# Swapping side chains on a minibinder for a Lactobacillus Rgg protein

Let's begin with a phenylalanine on the target, at the heart of an aromatic patch, where the starting binder touches it with two prolines and a phenylalanine of its own. The target is an HTH-type transcriptional regulator Rgg C-terminal domain-containing protein from Lactobacillus, possibly just one domain of it. All the structures and binding effects here are computed estimates, and only experiments could confirm them.

Here is the target: MITESELSEKNKENQNLIADGLLELLNPDKSDQKIREEIKKKIFEIPKFNSTKFMLYCNSMRFYSSADNEAIVRKIIEKYQVRESMLVKKSLFSLAINVLVLSIEENKFENIDFANKVPTNPDIFFYKSAMTFFTYFIQYKKNQDKSALQYCDTIIKSFCLVGMPEYGEELQKFKDKYK

And here is our 75-residue starting binder: SNYFNFPLDLLFYIEGIDNVIKSDSLSPGLKSMFKELKEAIKKYAKKHGLNEDEPLFFDKELVKALEKVVLKYKN

In silico complex, binder last:
């Protein structure tokens, strides 16, 4: 709880902006471009590309255009080397997966291959399977490669078989929507 | 639904929230909000037998729980 003596007009405005940004992330059907631009501005104003800026960007990629995301993610991948911490590795995989997802949603596939150059850590089933799914799905969309779509089906079944059916169901919904 | 809720939002991943809470520029109200968001995610993960250290899908139940927390901290 914030006491009135600790709250300034600026702190209250920032708290409401961050709350609105979180609501935008939780319900993207309600698009408020003003809130999105203010959040992007706050992320940009962080002077160093530290772990805080990185994590905030990862969670707000839907606020950026596909072209902006592609440029930003390319610079991030170039900055980070193999053998980062597990948190950074998970974050890099999430960035790459997000680029693939957003590219499919926009039906834009130019320069997508850089996302597959993210350093691979030892097998983390969720991240590797999700990356592989979206990579094959793009191959299907670009080339009409039915074998790639069958691999997507195999990955969906794998999530179900290993006790993660909710992830399989979400991937199935995505596939049905965009195929 | 028109929205794909793939669990890639690292802010709502426990380690991501902890990193945000450690920020020196975060007001006490925002720290409290993010702490409650973390607890809501942990409660949801425990309820559903999910690993809280992995990203979670933002299904309708989780979204409602997180929205309830966020709205407590908005005027």
């Amino acid at each position: 709880m914030i006491t009135e003596s600790e709250l300034s007009e600026k702190n209250k405005e920032n708290q409401n902006l961050i709350a609105d940004g979180l609501l935008e992330l939780l319900n993207p059907d309600k698009s408020d471009q003003k809130i999105r631009e203010e959040i992007k501005k706050k992320i940009f104003e962080i002077p160093k590309f530290n772990s805080t800026k990185f994590m905030l960007y990862c969670n707000s990629m839907r606020f950026y255009s596909s072209a902006d995301n592609e440029a930003i993610v390319r610079k991030i991948i170039e900055k980070y080397q193999v053998r980062e911490s597990m948190l950074v590795k998970k974050s890099l995989f999430s960035l790459a997966i997000n680029v693939l997802v957003l590219s499919i949603e926009e039906n834009k596939f130019e320069n997508i291959d850089f996302a597959n150059k993210v350093p691979t850590n030892p097998d983390i089933f969720f991240y590797k399977s999700a990356m592989t799914f979206f990579t094959y799905f793009i191959q299907y969309k670009k080339n009409q490669d039915k074998s790639a779509l069958q691999y997507c089906d195999t990955i969906i079944k794998s999530f179900c078989l290993v006790g993660m059916p909710e992830y399989g169901e979400e991937l199935q919904k995505f596939k049905d929507k965009y195929k | 639904s028109n929205y794909f809720n793939f669990p890639l939002d690292l802010l709502f991943y426990i380690e991501g929230i902890d990193n945000v809470i450690k920020s020196d520029s975060l007001s006490p109200g925002l720290k409290s909000m993010f702490k409650e968001l973390k607890e809501a995610i942990k409660k949801y993960a425990k309820k559903h037998g999910l690993n809280e250290d992995e990203p979670l899908f933002f299904d309708k139940e989780l979204v409602k729980a997180l929205e309830k927390v966020v709205l407590k901290y908005k005027n």

That target residue is Phe126. The binder reaches it with two loops, while its three helices cover a surface running from target Leu87 across to Leu22 and Leu26. Each variant makes two swaps in the parent sequence, the best design so far, so we can seldom credit either alone.

## Glutamate in place of both Asn2 and Tyr3

In the binder's opening loop, Asn2 grazes target Asp29 and Lys177, and Tyr3 lies against target Pro28 and Arg62. In predicted binding, two glutamates here are neither a gain nor a loss, and the parent stays.

Glu2 finds no steady partner. Glu3 forms a salt bridge with Arg62 but leaves Pro28, and the binder shifts. Perhaps the charge pairing only repays the lost packing.

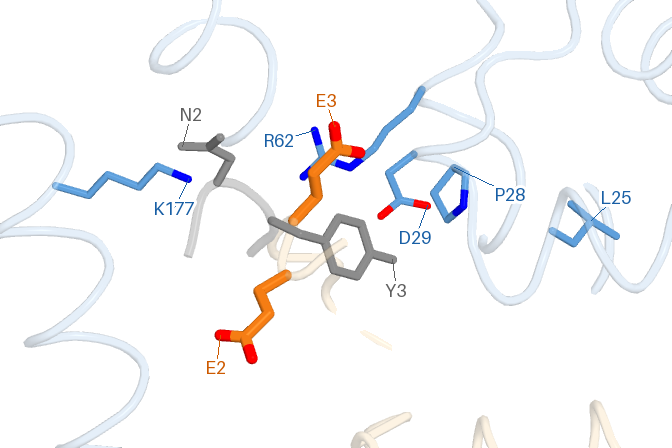
Glutamate in place of Asn2 and Tyr3 near target Pro28, Arg62 and Lys177, with old side chains gray, new ones orange and target residues blue. Only one of the repeated predictions is pictured each time, with dashes for its possible hydrogen bonds; a bond that most other predictions lack is treated as absent in the text.

## Methionine in place of both Leu11 and Pro55

Binder Leu11, in the first helix, touches target Leu22 and Asn59. Pro55, in a later loop, meets target Phe126 and Tyr127, its backbone hydrogen-bonding to Tyr167. Predicted binding is essentially unaffected by the methionines, so we keep the parent.

Met11 moves to target Leu87, and Met55 packs against all three aromatics without the hydrogen bond. One greasy contact apparently substitutes for another.

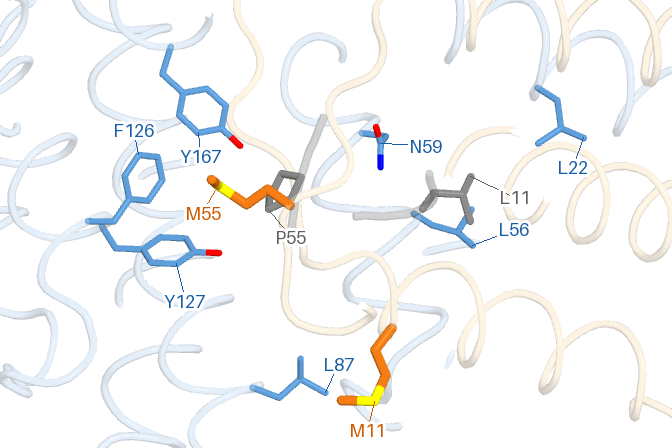
Methionine in place of Leu11 and Pro55, with target Leu22, Leu87, Phe126 and Tyr167.

## Glutamine in place of Asn5, leucine in place of Ile17

Neither binder residue, Asn5 in the opening loop or Ile17 in the first helix, has a steady target contact. In this model, the swaps leave the binder better at binding, and this becomes the parent sequence.

Gln5 hydrogen-bonds to target Asn59, plausibly thanks to its extra carbon, and Leu17 settles against target Met55. The backbone of binder Phe6 and Pro7 also gains hydrogen bonds to target Asn98 and Ser94. Several neighbors now have different partners, as we'll see.

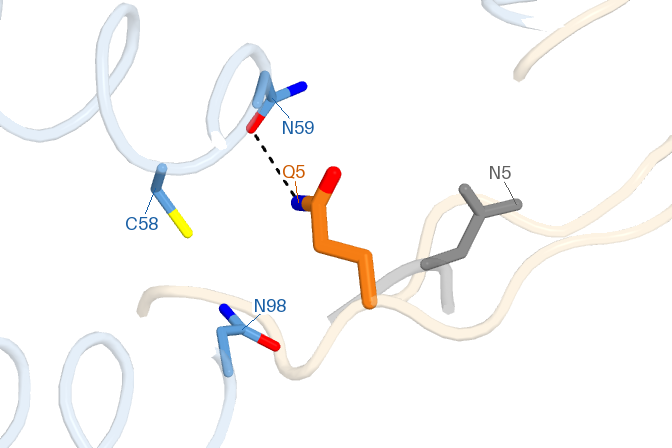
Glutamine in place of Asn5 near target Cys58, Asn59 and Asn98, with the old binder laid onto the new pose.

## Asparagine in place of Asp9, serine in place of Gly16

Binder Asp9 makes a salt bridge with target Lys90 and a hydrogen bond to Tyr127. The backbone of Gly16, in the first helix, bonds to target Thr52. For predicted binding, these swaps are harmful, and we drop them.

Asn9 now rests on target Leu87, while Ser16 takes up target Met55 and binder Leu17 loses it. Removing the charge may cost something, as may crowding the glycine's spot.

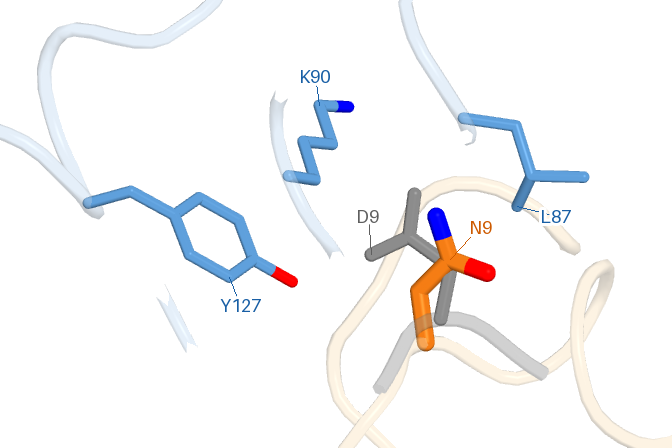
Asparagine in place of Asp9, with target Leu87, Lys90 and Tyr127.

## Valine in place of Phe58, proline in place of Glu67

Both binder residues touch target Leu26, Phe58 from a loop and Glu67 from the third helix. Glu67 also contacts target Leu23 and hydrogen-bonds to Asn27. This variant is expected to bind far less avidly than the parent, which stays.

Val58 has no steady contact, and Pro67 keeps only Leu26. Proline lacks the backbone NH that a helix needs mid-course, making it a natural suspect.

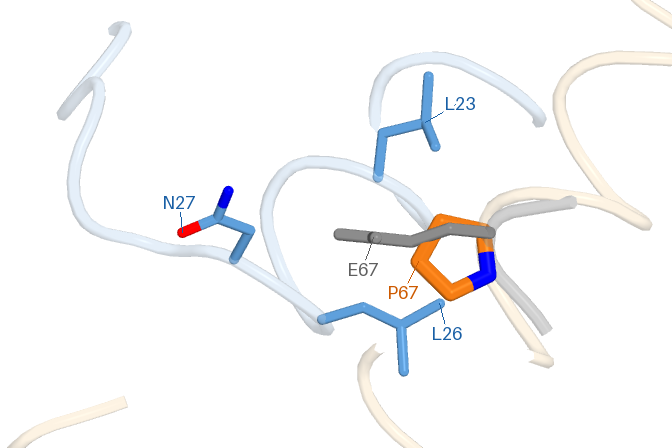
Proline in place of Glu67, with target Leu23, Leu26 and Asn27.

## Glutamine in place of Tyr13, glutamate in place of Gly16

In the binder's first helix, Tyr13 lies on target Met55 and hydrogen-bonds to Asn59, while Gly16 bonds to target Thr52. With these swaps, the binder is predicted to underperform the parent, so we set them aside.

Gln13 holds nothing steadily, Glu16 only brushes target Leu87, and the opening loop lets go of target Arg62. Two polar side chains seem a poor exchange for a ring and a close backbone approach.

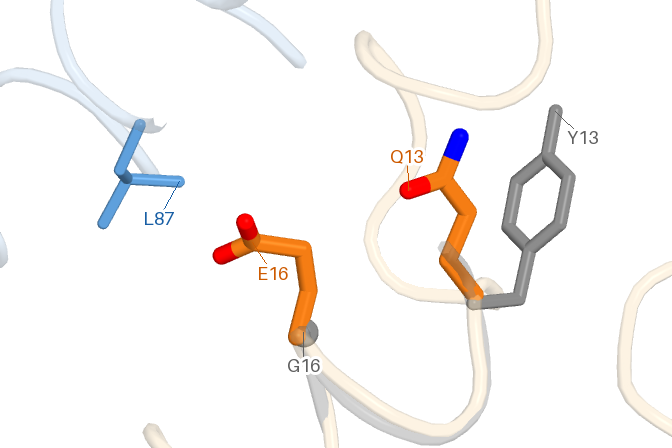
Glutamate in place of Gly16 and glutamine in place of Tyr13, with target Leu87 and the old binder laid onto the new pose.

## Isoleucine in place of Glu15, arginine in place of Pro55

Binder Glu15, in the first helix, hydrogen-bonds to target Ser51, and Pro55 sits against target Phe126 and Tyr167. In predicted binding, this pair is a large step backward, and the parent stands.

Ile15 turns to target Leu87. Arg55 keeps Phe126 and makes a backbone bond to Tyr167, but the binder shifts and its Tyr3 loses target Pro28 and Arg62. A charge may suit the aromatic patch less than methionine does, though the lost Ser51 bond could matter too.

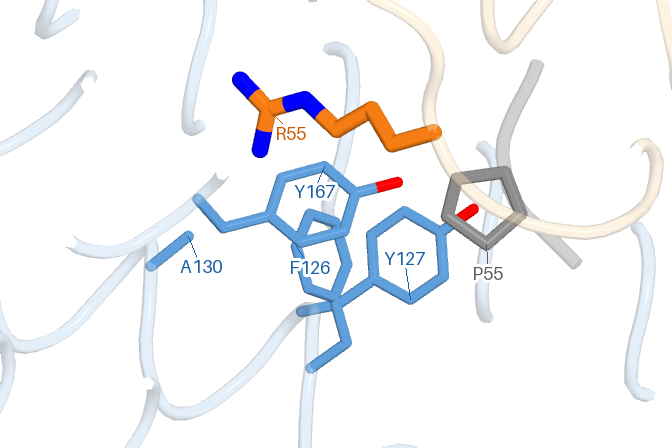
Arginine in place of Pro55, with target Phe126, Tyr127 and Tyr167.

## Alanine in place of Phe4, glutamine in place of Leu17

Binder Phe4 nestles among target Val101, Phe134 and Phe174, its backbone bonded to Arg62, and Leu17 covers target Met55. Predicted binding is greatly diminished by these swaps, and we discard them.

Neither new residue makes a steady contact, and the pose moves. Alanine is presumably too small for that hydrophobic pocket, and glutamine too polar for the methionine.

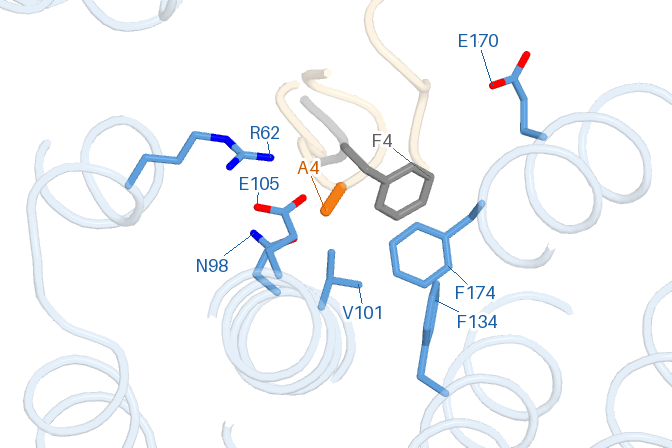
Alanine in place of Phe4, with target Arg62, Val101, Phe134 and Phe174.

## Valine in place of Phe6, phenylalanine in place of Tyr13

Binder Phe6 reaches target Ser94, Ile97, Phe126, Tyr127 and Ala130. Tyr13 has its hold on target Met55 and Asn59. In this model, the swaps leave the binder worse at binding, so the parent remains.

Val6 keeps most of those partners but falls short of Ala130. Phe13 touches both of its own, without the hydrogen bond. A shallower fit and a missing hydroxyl could each contribute.

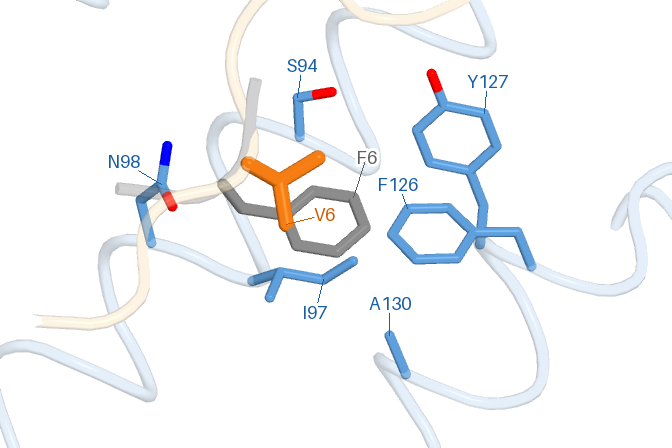
Valine in place of Phe6, with target Ile97, Phe126, Tyr127 and Ala130.

## Tyrosine in place of Leu37, threonine in place of Pro55

Leu37, in the binder's second helix, just grazes target Leu22, while Pro55 rests on target Phe126 and Tyr167. For predicted binding, the pair is detrimental, and we leave it behind.

Tyr37 does pack against Leu22, but Thr55 merely skims target Tyr127. Losing cover on the aromatic patch may outweigh the added contact.

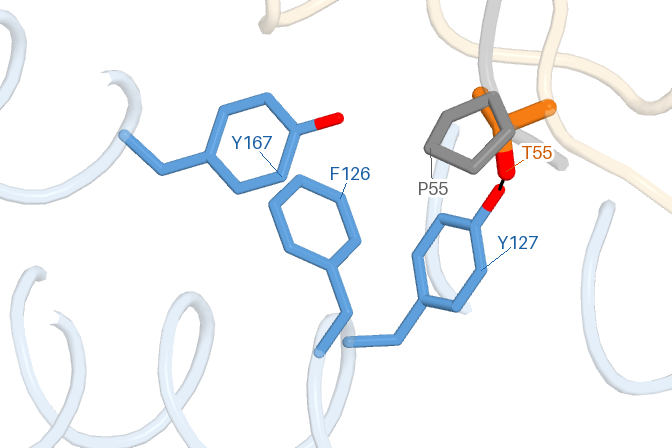
Threonine in place of Pro55, with target Phe126, Tyr127 and Tyr167.

## Aspartate in place of Asn2, proline in place of Phe12

Binder Asn2 brushes target Lys177. Phe12, near the start of the first helix, touches target Ser51, Phe54, Leu87 and Ser91. This variant is predicted to bind more avidly than the parent, and takes its place.

Asp2 makes a backbone-mediated hydrogen bond with Lys177, whose charge it complements. Pro12 keeps only Leu87, so its contacts don't explain the gain. Proline does suit a helix's first turn, where it may steady the backbone.

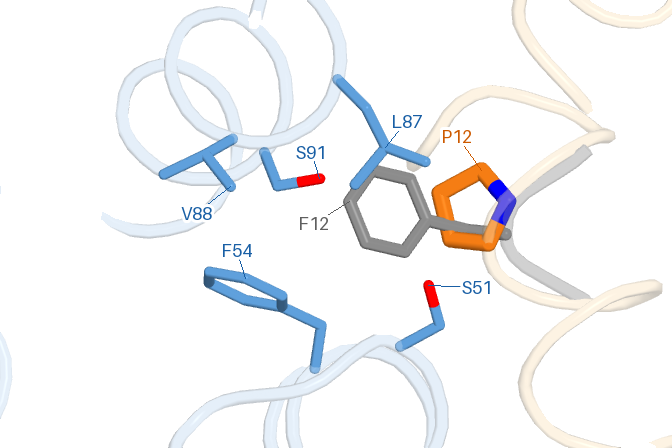
Proline in place of Phe12, with target Ser51, Phe54, Leu87 and Ser91.

## Phenylalanine in place of Tyr13, alanine in place of Leu66

Binder Tyr13 packs against target Met55 and Asn59, hydrogen-bonding to the latter. Leu66, in the third helix, meets target Leu26. With these swaps, the binder is expected to fall short of the parent, which we keep.

Phe13 retains only Met55, and Ala66 still touches Leu26 with a smaller side chain. Every variant that removes this hydroxyl fares worse, which suggests it matters, though it never goes alone.

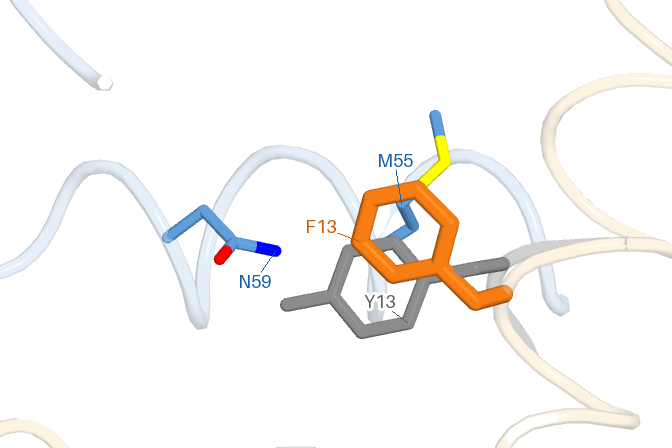
Phenylalanine in place of Tyr13, with target Met55 and Asn59.

## Methionine in place of Gly16, tryptophan in place of Lys74

Binder Gly16 bonds to target Thr52. Lys74, in the binder's tail, lies along target Ala19 and Leu23 and forms a salt bridge with Asp20. In predicted binding, these swaps are a major step backward, and we drop them.

The model cannot place this binder reliably, so we have no contacts to read. Tryptophan cannot make the salt bridge, and, as with serine and glutamate, there may be little room at position 16.

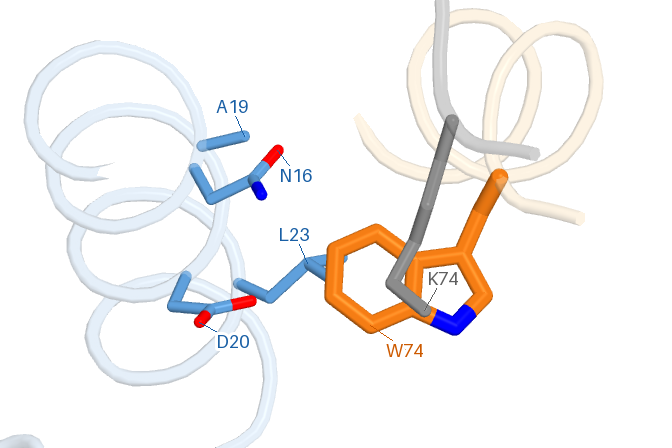
Tryptophan in place of Lys74, with target Ala19, Asp20 and Leu23.

## Alanine in place of Pro7, glutamine in place of Pro55

The backbone of binder Pro7 bonds to target Ser94, and Pro55 touches target Phe126. Predicted binding is sharply reduced by the two swaps, and the parent stays.

Ala7 moves onto target Ile97 and loses its bond. Gln55 keeps Phe126 and adds a backbone bond to Tyr167, but the binder shifts. Pro7 may help shape its loop, and position 55 again seems ill suited to a polar residue.

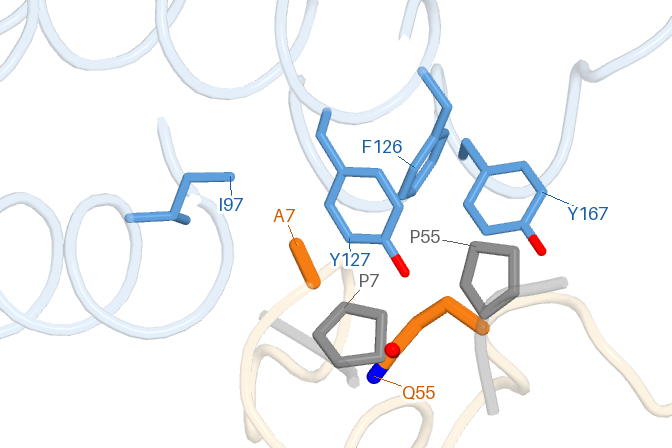
Alanine in place of Pro7 and glutamine in place of Pro55, with target Ile97, Phe126 and Tyr167.

## Serine in place of Glu54, leucine in place of Phe58

These share a binder loop, where Glu54 has no steady target contact and Phe58 touches target Leu26. In this model, the swaps leave the binder better at binding, and we carry them forward.

Ser54 has no steady partner either, and Leu58 only skims target Asn59, so local contacts don't explain it. The effect may be indirect, since binder Phe4 gains target Tyr167, Glu170 and Leu171. Giving up this Leu26 contact is evidently tolerable, which strengthens our earlier suspicion of Pro67.

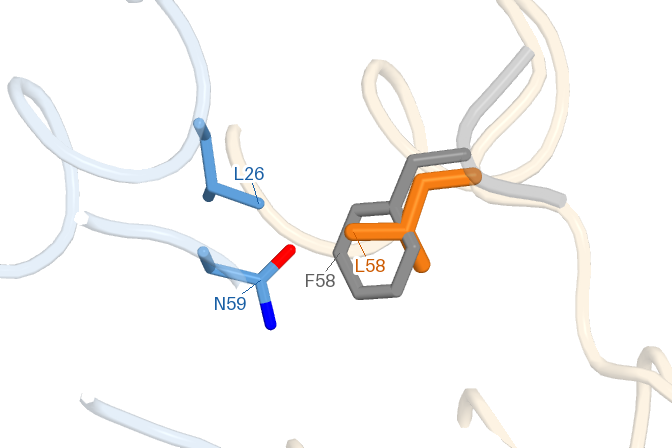
Leucine in place of Phe58, with target Leu26 and Asn59.

## The binder as a whole

That variant is the best overall, with a confidently modelled interface and predicted binding far better than at the start. It carries Asp2, Gln5, Pro12, Leu17, Ser54 and Leu58.

Here is its sequence: SDYFQFPLDLLPYIEGLDNVIKSDSLSPGLKSMFKELKEAIKKYAKKHGLNEDSPLFLDKELVKALEKVVLKYKN

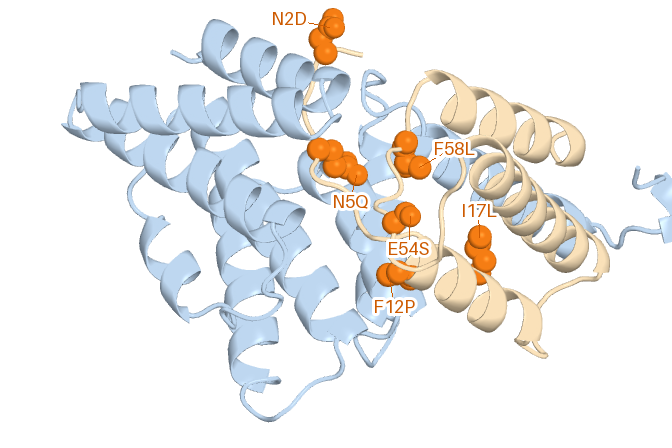
The whole final complex, with the target pale blue, the binder pale orange and side chains that differ from the start as orange spheres.

## What this target wants

Remembering that every swap comes paired, the predictions favor large aromatics at binder positions 4 and 6, one reaching target Val101, Phe134 and Phe174, the other Ile97, Phe126 and Ala130. They favor proline at binder positions 7 and 12, and a nonpolar residue at 55, against target Phe126.

In the middle, they favor binder Leu17 and Tyr13 on target Met55, Tyr13 and Gln5 bonding to target Asn59, and glycine at 16 beside target Thr52. Binder Asp9 and Lys74 supply salt bridges to target Lys90 and Asp20, Glu15 bonds to target Ser51, and hydrophobic faces of the later helices cover target Leu22, Leu23 and Leu26.

The predictions argue against shrinking the binder's aromatic anchors, removing its salt bridges or the Tyr13 hydroxyl, adding a side chain at 16, making 55 polar, or putting proline in the middle of the third helix.